# An antibody Fv against the glutaredoxin-like protein NrdH

The target was a putative glutaredoxin-like protein, NrdH, from Mycoplasmatota. The site was a largely hydrophobic helical face, flanked by lysines and neighboring loops. No experiment stands behind any structure or binding outcome here; all were computed.

Target sequence: MSVIMITKDNCPQCNKLKMFLKLALNNKYEKDILIVNRETNTKEYEELTSKYQVLTLPAMIAGDEVLTKTEPSNVVNFLEKHIGKK

Starting Fv: VH: QVQLPESGPRLVKPSETLSLTCSVSGESVSNSDYFWTWIRQHPGKGLEWIGNIYHSGSTNYSPSLKTRLTISIDTSKNQFYLRLNSATAADTAVYYCARLIARKYKGRFVLLGMDVWGQGTTVTVSS VL: DIVMTQSPLSLPVTPGEPASISCRSSQSVVTSDGVKLLDWYLQKPGQSPQLLIYLGWIPHSGVPDRFSGSGSGTYFTLKISRVEAEDVGVYYCMQSRQIPYTFGQGTKVEIK

In silico complex, binder last:
Amino acid sequence: MSVIMITKDNCPQCNKLKMFLKLALNNKYEKDILIVNRETNTKEYEELTSKYQVLTLPAMIAGDEVLTKTEPSNVVNFLEKHIGKK
Amino acid sequence: QVQLPESGPRLVKPSETLSLTCSVSGESVSNSDYFWTWIRQHPGKGLEWIGNIYHSGSTNYSPSLKTRLTISIDTSKNQFYLRLNSATAADTAVYYCARLIARKYKGRFVLLGMDVWGQGTTVTVSS
Amino acid sequence: DIVMTQSPLSLPVTPGEPASISCRSSQSVVTSDGVKLLDWYLQKPGQSPQLLIYLGWIPHSGVPDRFSGSGSGTYFTLKISRVEAEDVGVYYCMQSRQIPYTFGQGTKVEIK
């Protein structure tokens, strides 16, 4: 199952999450994460943020769960729960 | 678990070569995710980076030590080494080896810190 | 060489209170694409240094939540939200933006 990451441009916290996923996690979840960016995927962004009531960015979505507190340990726990340990 | 004990003579005479070994266990020195690093700490002072080596044998040296410094690696023994020629009293320090996390990123290495350190060994340069 | 300057050099603390340590570099330690090449280490009395924070803000595995890193460019901060007795020791920042990699002078944190 894919995890959806909701982002926008000019978002320092989004950039922190992207760098964490790429460098700290050695990009090991790259193919499991689908990025939906407000500026480049506007329709999907609006549908997903409305459906899951996403109020802050970045956010991660898997099934019926939404992660909005994207600190490193929370992100790892979320990915391990929904994708698995790697 | 990963351990990096340092070993070598604790007393070195001036003008002689300071030689240390870092013996790595729990991790292969051939792992491409890591550089292998020497750090020292002078009495009453802070930390100084000496240099590092990659499994390929590629090295980076502190410019202030470069003319006297050799770092080498033996993948079959899972060890890496420090040689510092022409020792002086200014080389008296605690010497640490450390594992440095590296990621290849856009054609370069990005360094993510030294996550495992040896216990350190004191080397005194004195007549 | 990039000179790393820490402040304060000595930081007496009361357990349960916050602490803040700053690290200033003589030139930027951030790459053009935003990678912050700044680490924080703690050396407890009689011990080897241990990694606390890398990439400016990411806690190393097992580091308590009370430690946080922030900053960019030439100015970085390590914060301890509630100091505990086990947090005593010397804190060092280090840049890996360019060779030679350089440490700050250290900040000695000790209980009042």

Heavy-chain residues carry the prefix H:, light-chain residues L:, and target residues none. Numbering runs sequentially along each chain and follows no antibody scheme.

In the starting model, H:R103 of CDR-H3 hydrogen-bonded to the backbone of L23 and lay against L23 and N26, while H:Y105 rested on K22 and L23. From CDR-L1, L:V35 met M19 and L23. In CDR-L2, L:L55 touched L23, L:I58 touched F20, and L:W57 spanned K16, F20 and P72. The framework residue L:Y54 covered A24.

A script chose the replacements, and each candidate was built on and compared with the incumbent, the best design up to that point.

## The side chains surrounding L23

For H:Y105->Q, H:L112->F and L:L55->W, the predicted verdict was much worse binding. All the original residues lay by L23, though H:L112 only grazed it and A24. The candidate had no reliable placement on the target, so its new contacts could not be read. Losing one ring while adding two elsewhere may have spoiled the fit around L23.

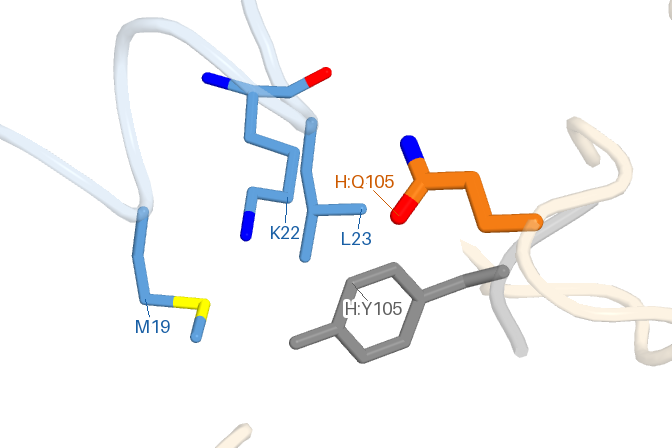
H:Y105->Q on the incumbent's pose beside M19, K22 and L23, with the old side chain gray, the new one orange and target residues blue. These views use one predicted model apiece and draw its polar contacts as dashes; the discussion ignores those that don't recur across predictions.

The candidate bearing H:L112->G, L:D33->Q, L:Y54->K and L:P59->F was predicted to stick far less well than the incumbent. Its orientation was uncertain. Only L:Y54 had made a substantial contact, and lysine would be a poor cover for the methyl group of A24. Introducing a glycine and removing a proline could also have loosened the loops.

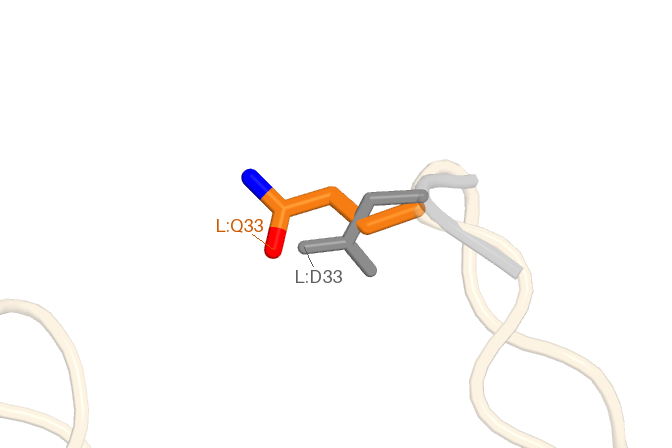
L:D33->Q on the incumbent's pose, with no target residue near enough to draw.

The combination of H:R103->Y, L:Y54->E and L:W57->E came out as strongly affinity-lowering in the prediction. No dependable complex emerged. It removed the arginine that bonded to the L23 backbone and put carboxylates where rings had covered A24, F20 and P72. Burying charge against such nonpolar groups is usually costly, even with K16 nearby.

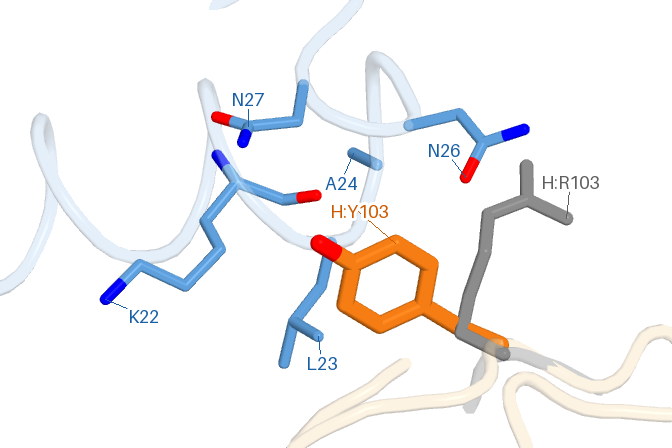
H:R103->Y overlaid on the incumbent's pose, with K22, L23, A24, N26 and N27.

The computed consequence of H:R103->N, H:L112->A and L:L55->F was a large loss in complex formation. The model settled on no trustworthy arrangement. Asparagine can donate hydrogen bonds but is much shorter than arginine, and may not have reached the L23 backbone. The other replacements also reshaped the surface facing L23, so the cause stayed open.

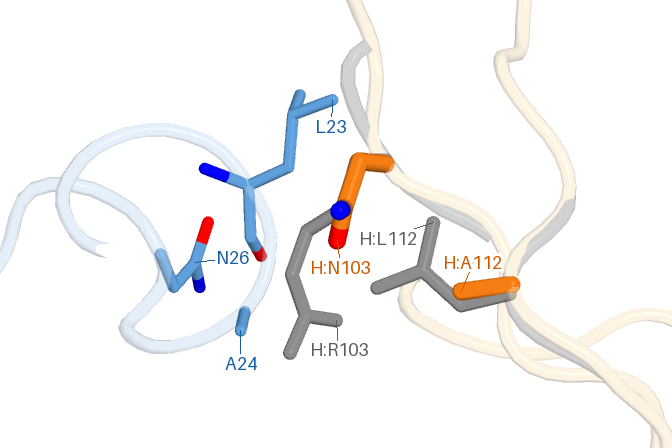
H:R103->N and H:L112->A on the incumbent's pose, near L23, A24 and N26.

Together, L:V35->T, L:L55->Y and L:P59->K likely made a far looser binder. The valine and leucine had offered plain hydrocarbon to L23, the valine also to M19, and the proline had brushed P72. Each replacement brought a polar group to a nonpolar neighbor, a plausible liability, although the pose was too uncertain to confirm it.

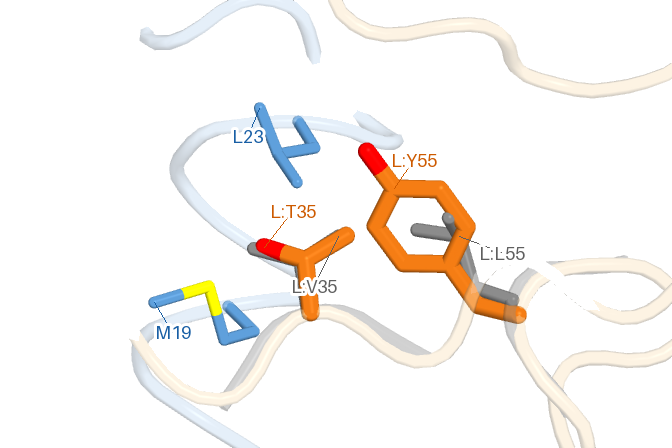
L:V35->T and L:L55->Y superposed on the incumbent's pose, with M19 and L23.

## Across the helix from F20 to N26

With H:R103->I, H:Y105->F, H:L112->I and L:I58->L, the Fv was predicted to bind much worse. It could not be placed with confidence. Three replacements were conservative, including the one facing F20, but isoleucine at H:103 had no side-chain donor for the L23 backbone. That was the most obvious chemical loss, though it was not tested alone.

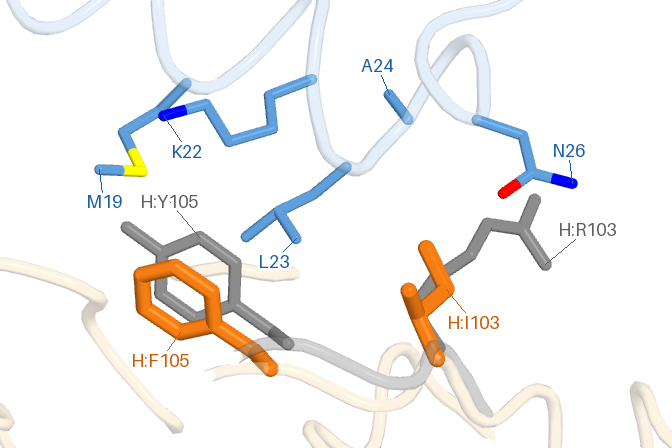
H:Y105->F and H:R103->I on the incumbent's pose, alongside M19, K22, L23, A24 and N26.

The modelled verdict on H:L112->Y, L:Y54->F and L:I58->L was a steep decline in binding. The light-chain replacements kept nonpolar groups facing A24 and F20, yet no credible pose resulted. The old contacts did not explain this well; the larger ring at H:112 or the altered branching at L:58 may have mattered.

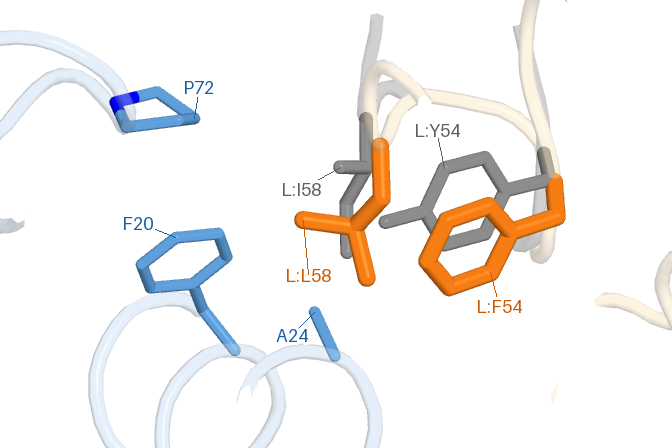
L:I58->L and L:Y54->F with F20, A24 and P72.

Carrying H:D33->R, H:Y105->F, L:V35->N and L:P59->L, the next candidate was expected to hold the target far more weakly than the incumbent. Its binding mode was unresolved. H:D33 and L:P59 had only skimmed N26 and P72, respectively, whereas L:V35 had sat against M19 and L23. An amide on that greasy patch was a reasonable suspect.

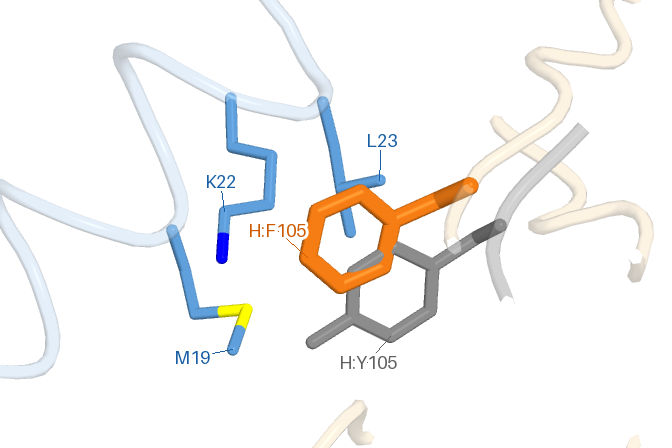
H:Y105->F laid onto the incumbent's pose, next to M19, K22 and L23.

## CDR-H3 against K22 and L23

The candidate with H:R103->L, H:Y105->D and H:L112->R was predicted to have sharply lower affinity. Here the contacts could be read. H:D105 formed a salt bridge with K22, H:R112 hydrogen-bonded to the L23 backbone and leaned on A24, and L:I58 reached A24 too.

Against that, H:L103 kept the L23 packing but lost the hydrogen bond and N26, the ring at H:105 was gone, and H:K106 came close to the like-charged K22. An exposed salt bridge often yields little, and the new polar contacts apparently did not repay these costs.

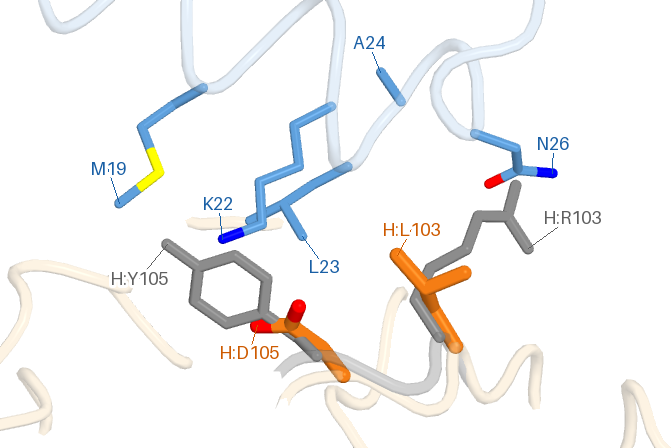
H:R103->L and H:Y105->D with M19, K22, L23, A24 and N26.

For H:N31->S, H:L100->A and H:Y105->F, the computed effect on complex formation was a gain, and this candidate became the incumbent. H:F105 kept the contacts with K22 and L23 and added M19; a plain phenyl ring suits methionine, leucine and the aliphatic stem of lysine. H:31 and H:100 made no steady target contact before or after, but could have influenced loop shape. Phenylalanine had already appeared in much weaker candidates, so it was no guarantee and could not take sole credit.

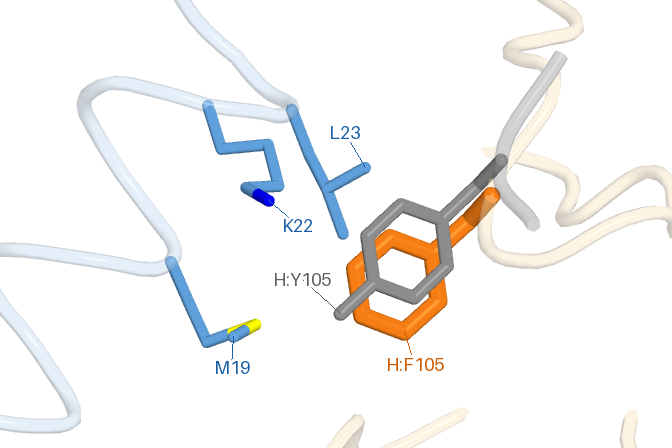
H:Y105->F beside M19, K22 and L23.

H:R103->Y, H:L112->V and L:D33->G probably left the Fv a much looser binder than the new incumbent. No convincing complex was obtained. In the incumbent, H:R103 hydrogen-bonded to both N26 and the L23 backbone, H:L112 rested on L23, and L:D33 just brushed M19. Tyrosine would struggle to reproduce the bonding of a guanidinium group, and the shorter valine may have fallen short of L23.

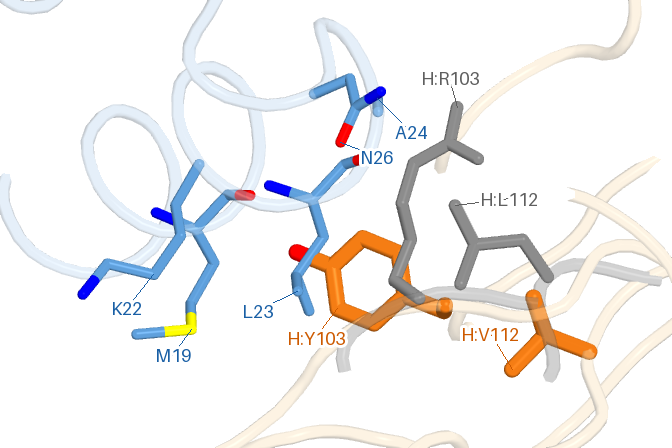
H:R103->Y and H:L112->V on the incumbent's pose, with M19, K22, L23, A24 and N26.

## The light-chain loops from K16 to P72

H:R108->S, L:K36->M and L:I58->V were predicted to make the Fv bind better, and all were carried forward. L:K36 had had no steady partner, but the methionine lay against K16, plausibly because it offered similar reach without a repelling charge. The smaller L:V58 retained F20 and gained P72, while L:W57 picked up E71, suggesting that CDR-L2 had settled closer. H:108 made no lasting contact in either form, though losing its charge may have helped near a lysine-bearing site.

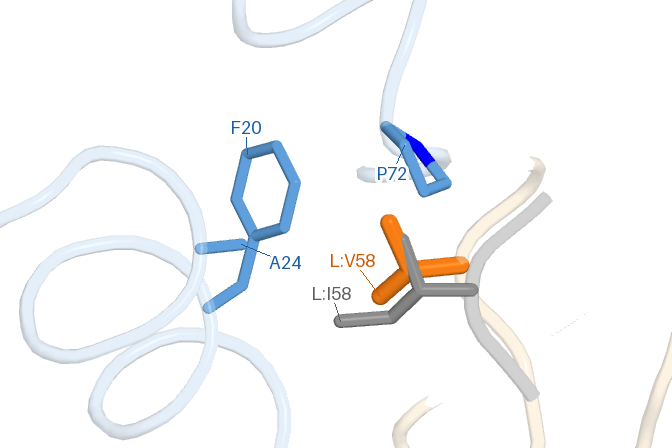
L:I58->V with F20, A24 and P72.

For H:L112->Y, L:D33->L and L:L55->M, the prediction was greatly worsened binding. Locally the model looked richer. H:Y112 kept the L23 packing and added a hydrogen bond to its backbone, and L:M55 extended from L23 to M19 and A24. L:L33 grazed M19 as the aspartate had. However, H:V110 lost its hold on L23. Crowding around that leucine was one possibility, but the contacts did not account for so large a drop.

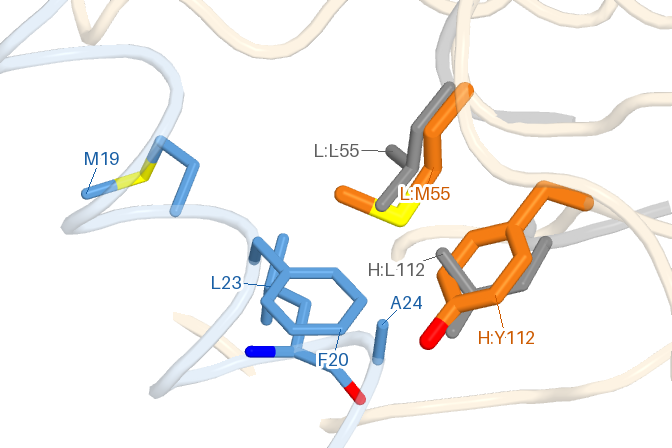
L:L55->M and H:L112->Y around M19, F20, L23 and A24.

The Fv bearing H:F105->Y, L:D33->S, L:Y54->R and L:P59->T was expected to stick much less well than the incumbent. Its position on the target was ambiguous. Besides restoring the hydroxyl at H:105, it put a charge over A24, as earlier replacements at L:54 had, and removed a proline that by now sat against P72. Either could have weakened the light chain's nonpolar footing.

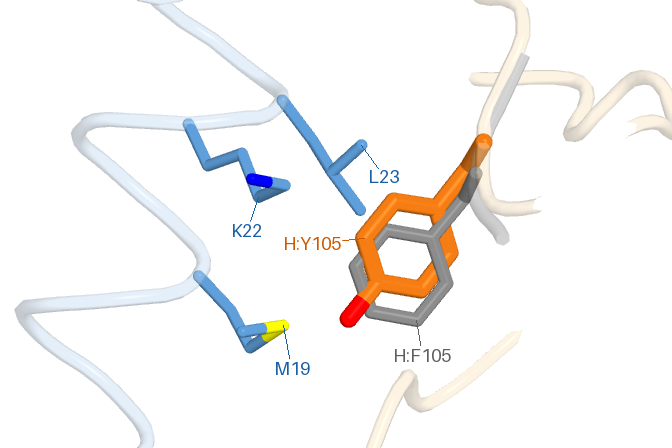
H:F105->Y near M19, K22 and L23.

## The CDR loops at and behind the contact surface

H:D33->K, H:I101->P, H:L111->F and L:V29->L were together predicted to enhance affinity, and this candidate took over as incumbent. None of these positions held a steady target contact before or after. Elsewhere, H:R103 regained packing on L23 that had lapsed, while H:L112 lost its own. The effect was presumably indirect, perhaps with proline restraining CDR-H3 and the hydrophobic replacements adjusting how the loops were supported.

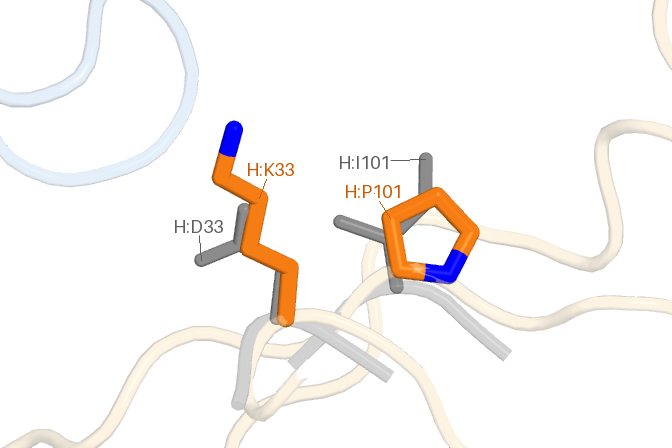
H:D33->K and H:I101->P, with no target residue close enough to be shown.

The calculated consequence of H:F105->Q, L:D33->E, L:W57->L and L:V58->L was a severe loss in complex formation. No reliable pose remained. In the incumbent, L:W57 spread across K16, L17, F20, T70, E71 and P72, an area leucine could hardly cover. The candidate also gave up the ring on M19, K22 and L23, enlarged the valine lying among F20, A24 and P72, and lengthened an acid at the fringe near N15 and M19.

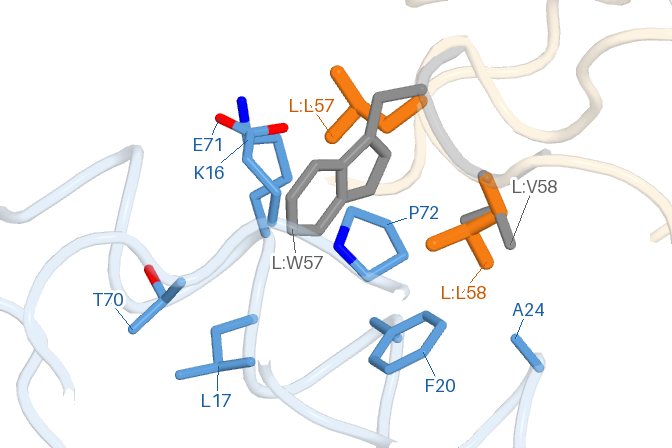
L:W57->L and L:V58->L on the incumbent's pose, with K16, L17, F20, A24, T70, E71 and P72.

H:F105->Y, L:G34->D, L:M36->L and L:V58->I likely made a looser binder, and the incumbent stayed. L:D34 reached P12 and hydrogen-bonded to N15, where glycine had made only glancing contacts, and L:L55 regained L23. But L:L36 scarcely reached K16, and L:I58 kept F20 and P72 while losing A24. H:Y105 touched the same residues as phenylalanine, so the M19 contact did not require losing the hydroxyl. The poorer light-chain packing may have outweighed the new bond.

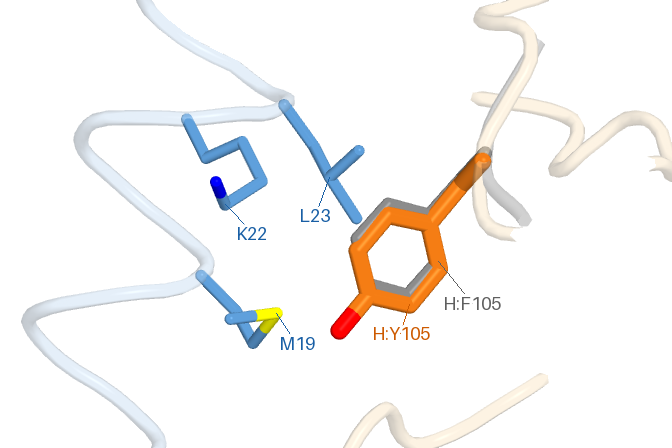
H:F105->Y against M19, K22 and L23.

## What the target wants from a binder

The best design carried H:N31->S, H:D33->K, H:L100->A, H:I101->P, H:Y105->F, H:R108->S, H:L111->F, L:V29->L, L:K36->M and L:I58->V. It was predicted to bind far better than the starting Fv, with a confidently modelled interface.

Final Fv: VH: QVQLPESGPRLVKPSETLSLTCSVSGESVSSSKYFWTWIRQHPGKGLEWIGNIYHSGSTNYSPSLKTRLTISIDTSKNQFYLRLNSATAADTAVYYCARAPARKFKGSFVFLGMDVWGQGTTVTVSS VL: DIVMTQSPLSLPVTPGEPASISCRSSQSLVTSDGVMLLDWYLQKPGQSPQLLIYLGWVPHSGVPDRFSGSGSGTYFTLKISRVEAEDVGVYYCMQSRQIPYTFGQGTKVEIK

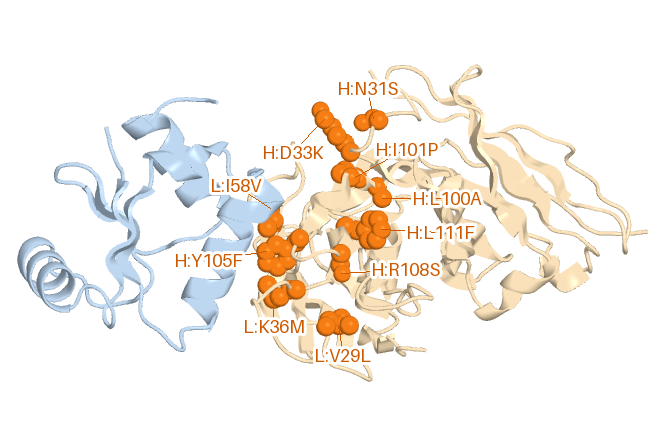
The whole final complex, with the target pale blue, the binder pale orange and side chains that differ from the start as orange spheres.

Because replacements always came in groups, the preferences for individual residues are inferences. On the helix, the predictions favored a nonpolar enclosure of M19 and L23: an aromatic ring at H:105, phenylalanine in the best design, with valines at H:110 and L:35. At its end they favored arginine at H:103, long enough to lie along L23 while bonding to its backbone and to N26.

Toward F20 and P72, they favored the broad tryptophan at L:57, a compact valine at L:58 and proline at L:59, with L:Y54 over A24 and an uncharged, flexible methionine at L:36 against K16. Positions behind the contact surface were also worth varying.

The predictions argued against charged or polar groups on the hydrophobic patch, shrinking the contacting rings, and replacing H:R103. Every candidate that altered H:L112 or L:L55 also fared much worse, whichever residue was introduced. An added salt bridge or hydrogen bond was not enough when existing packing was lost along with it.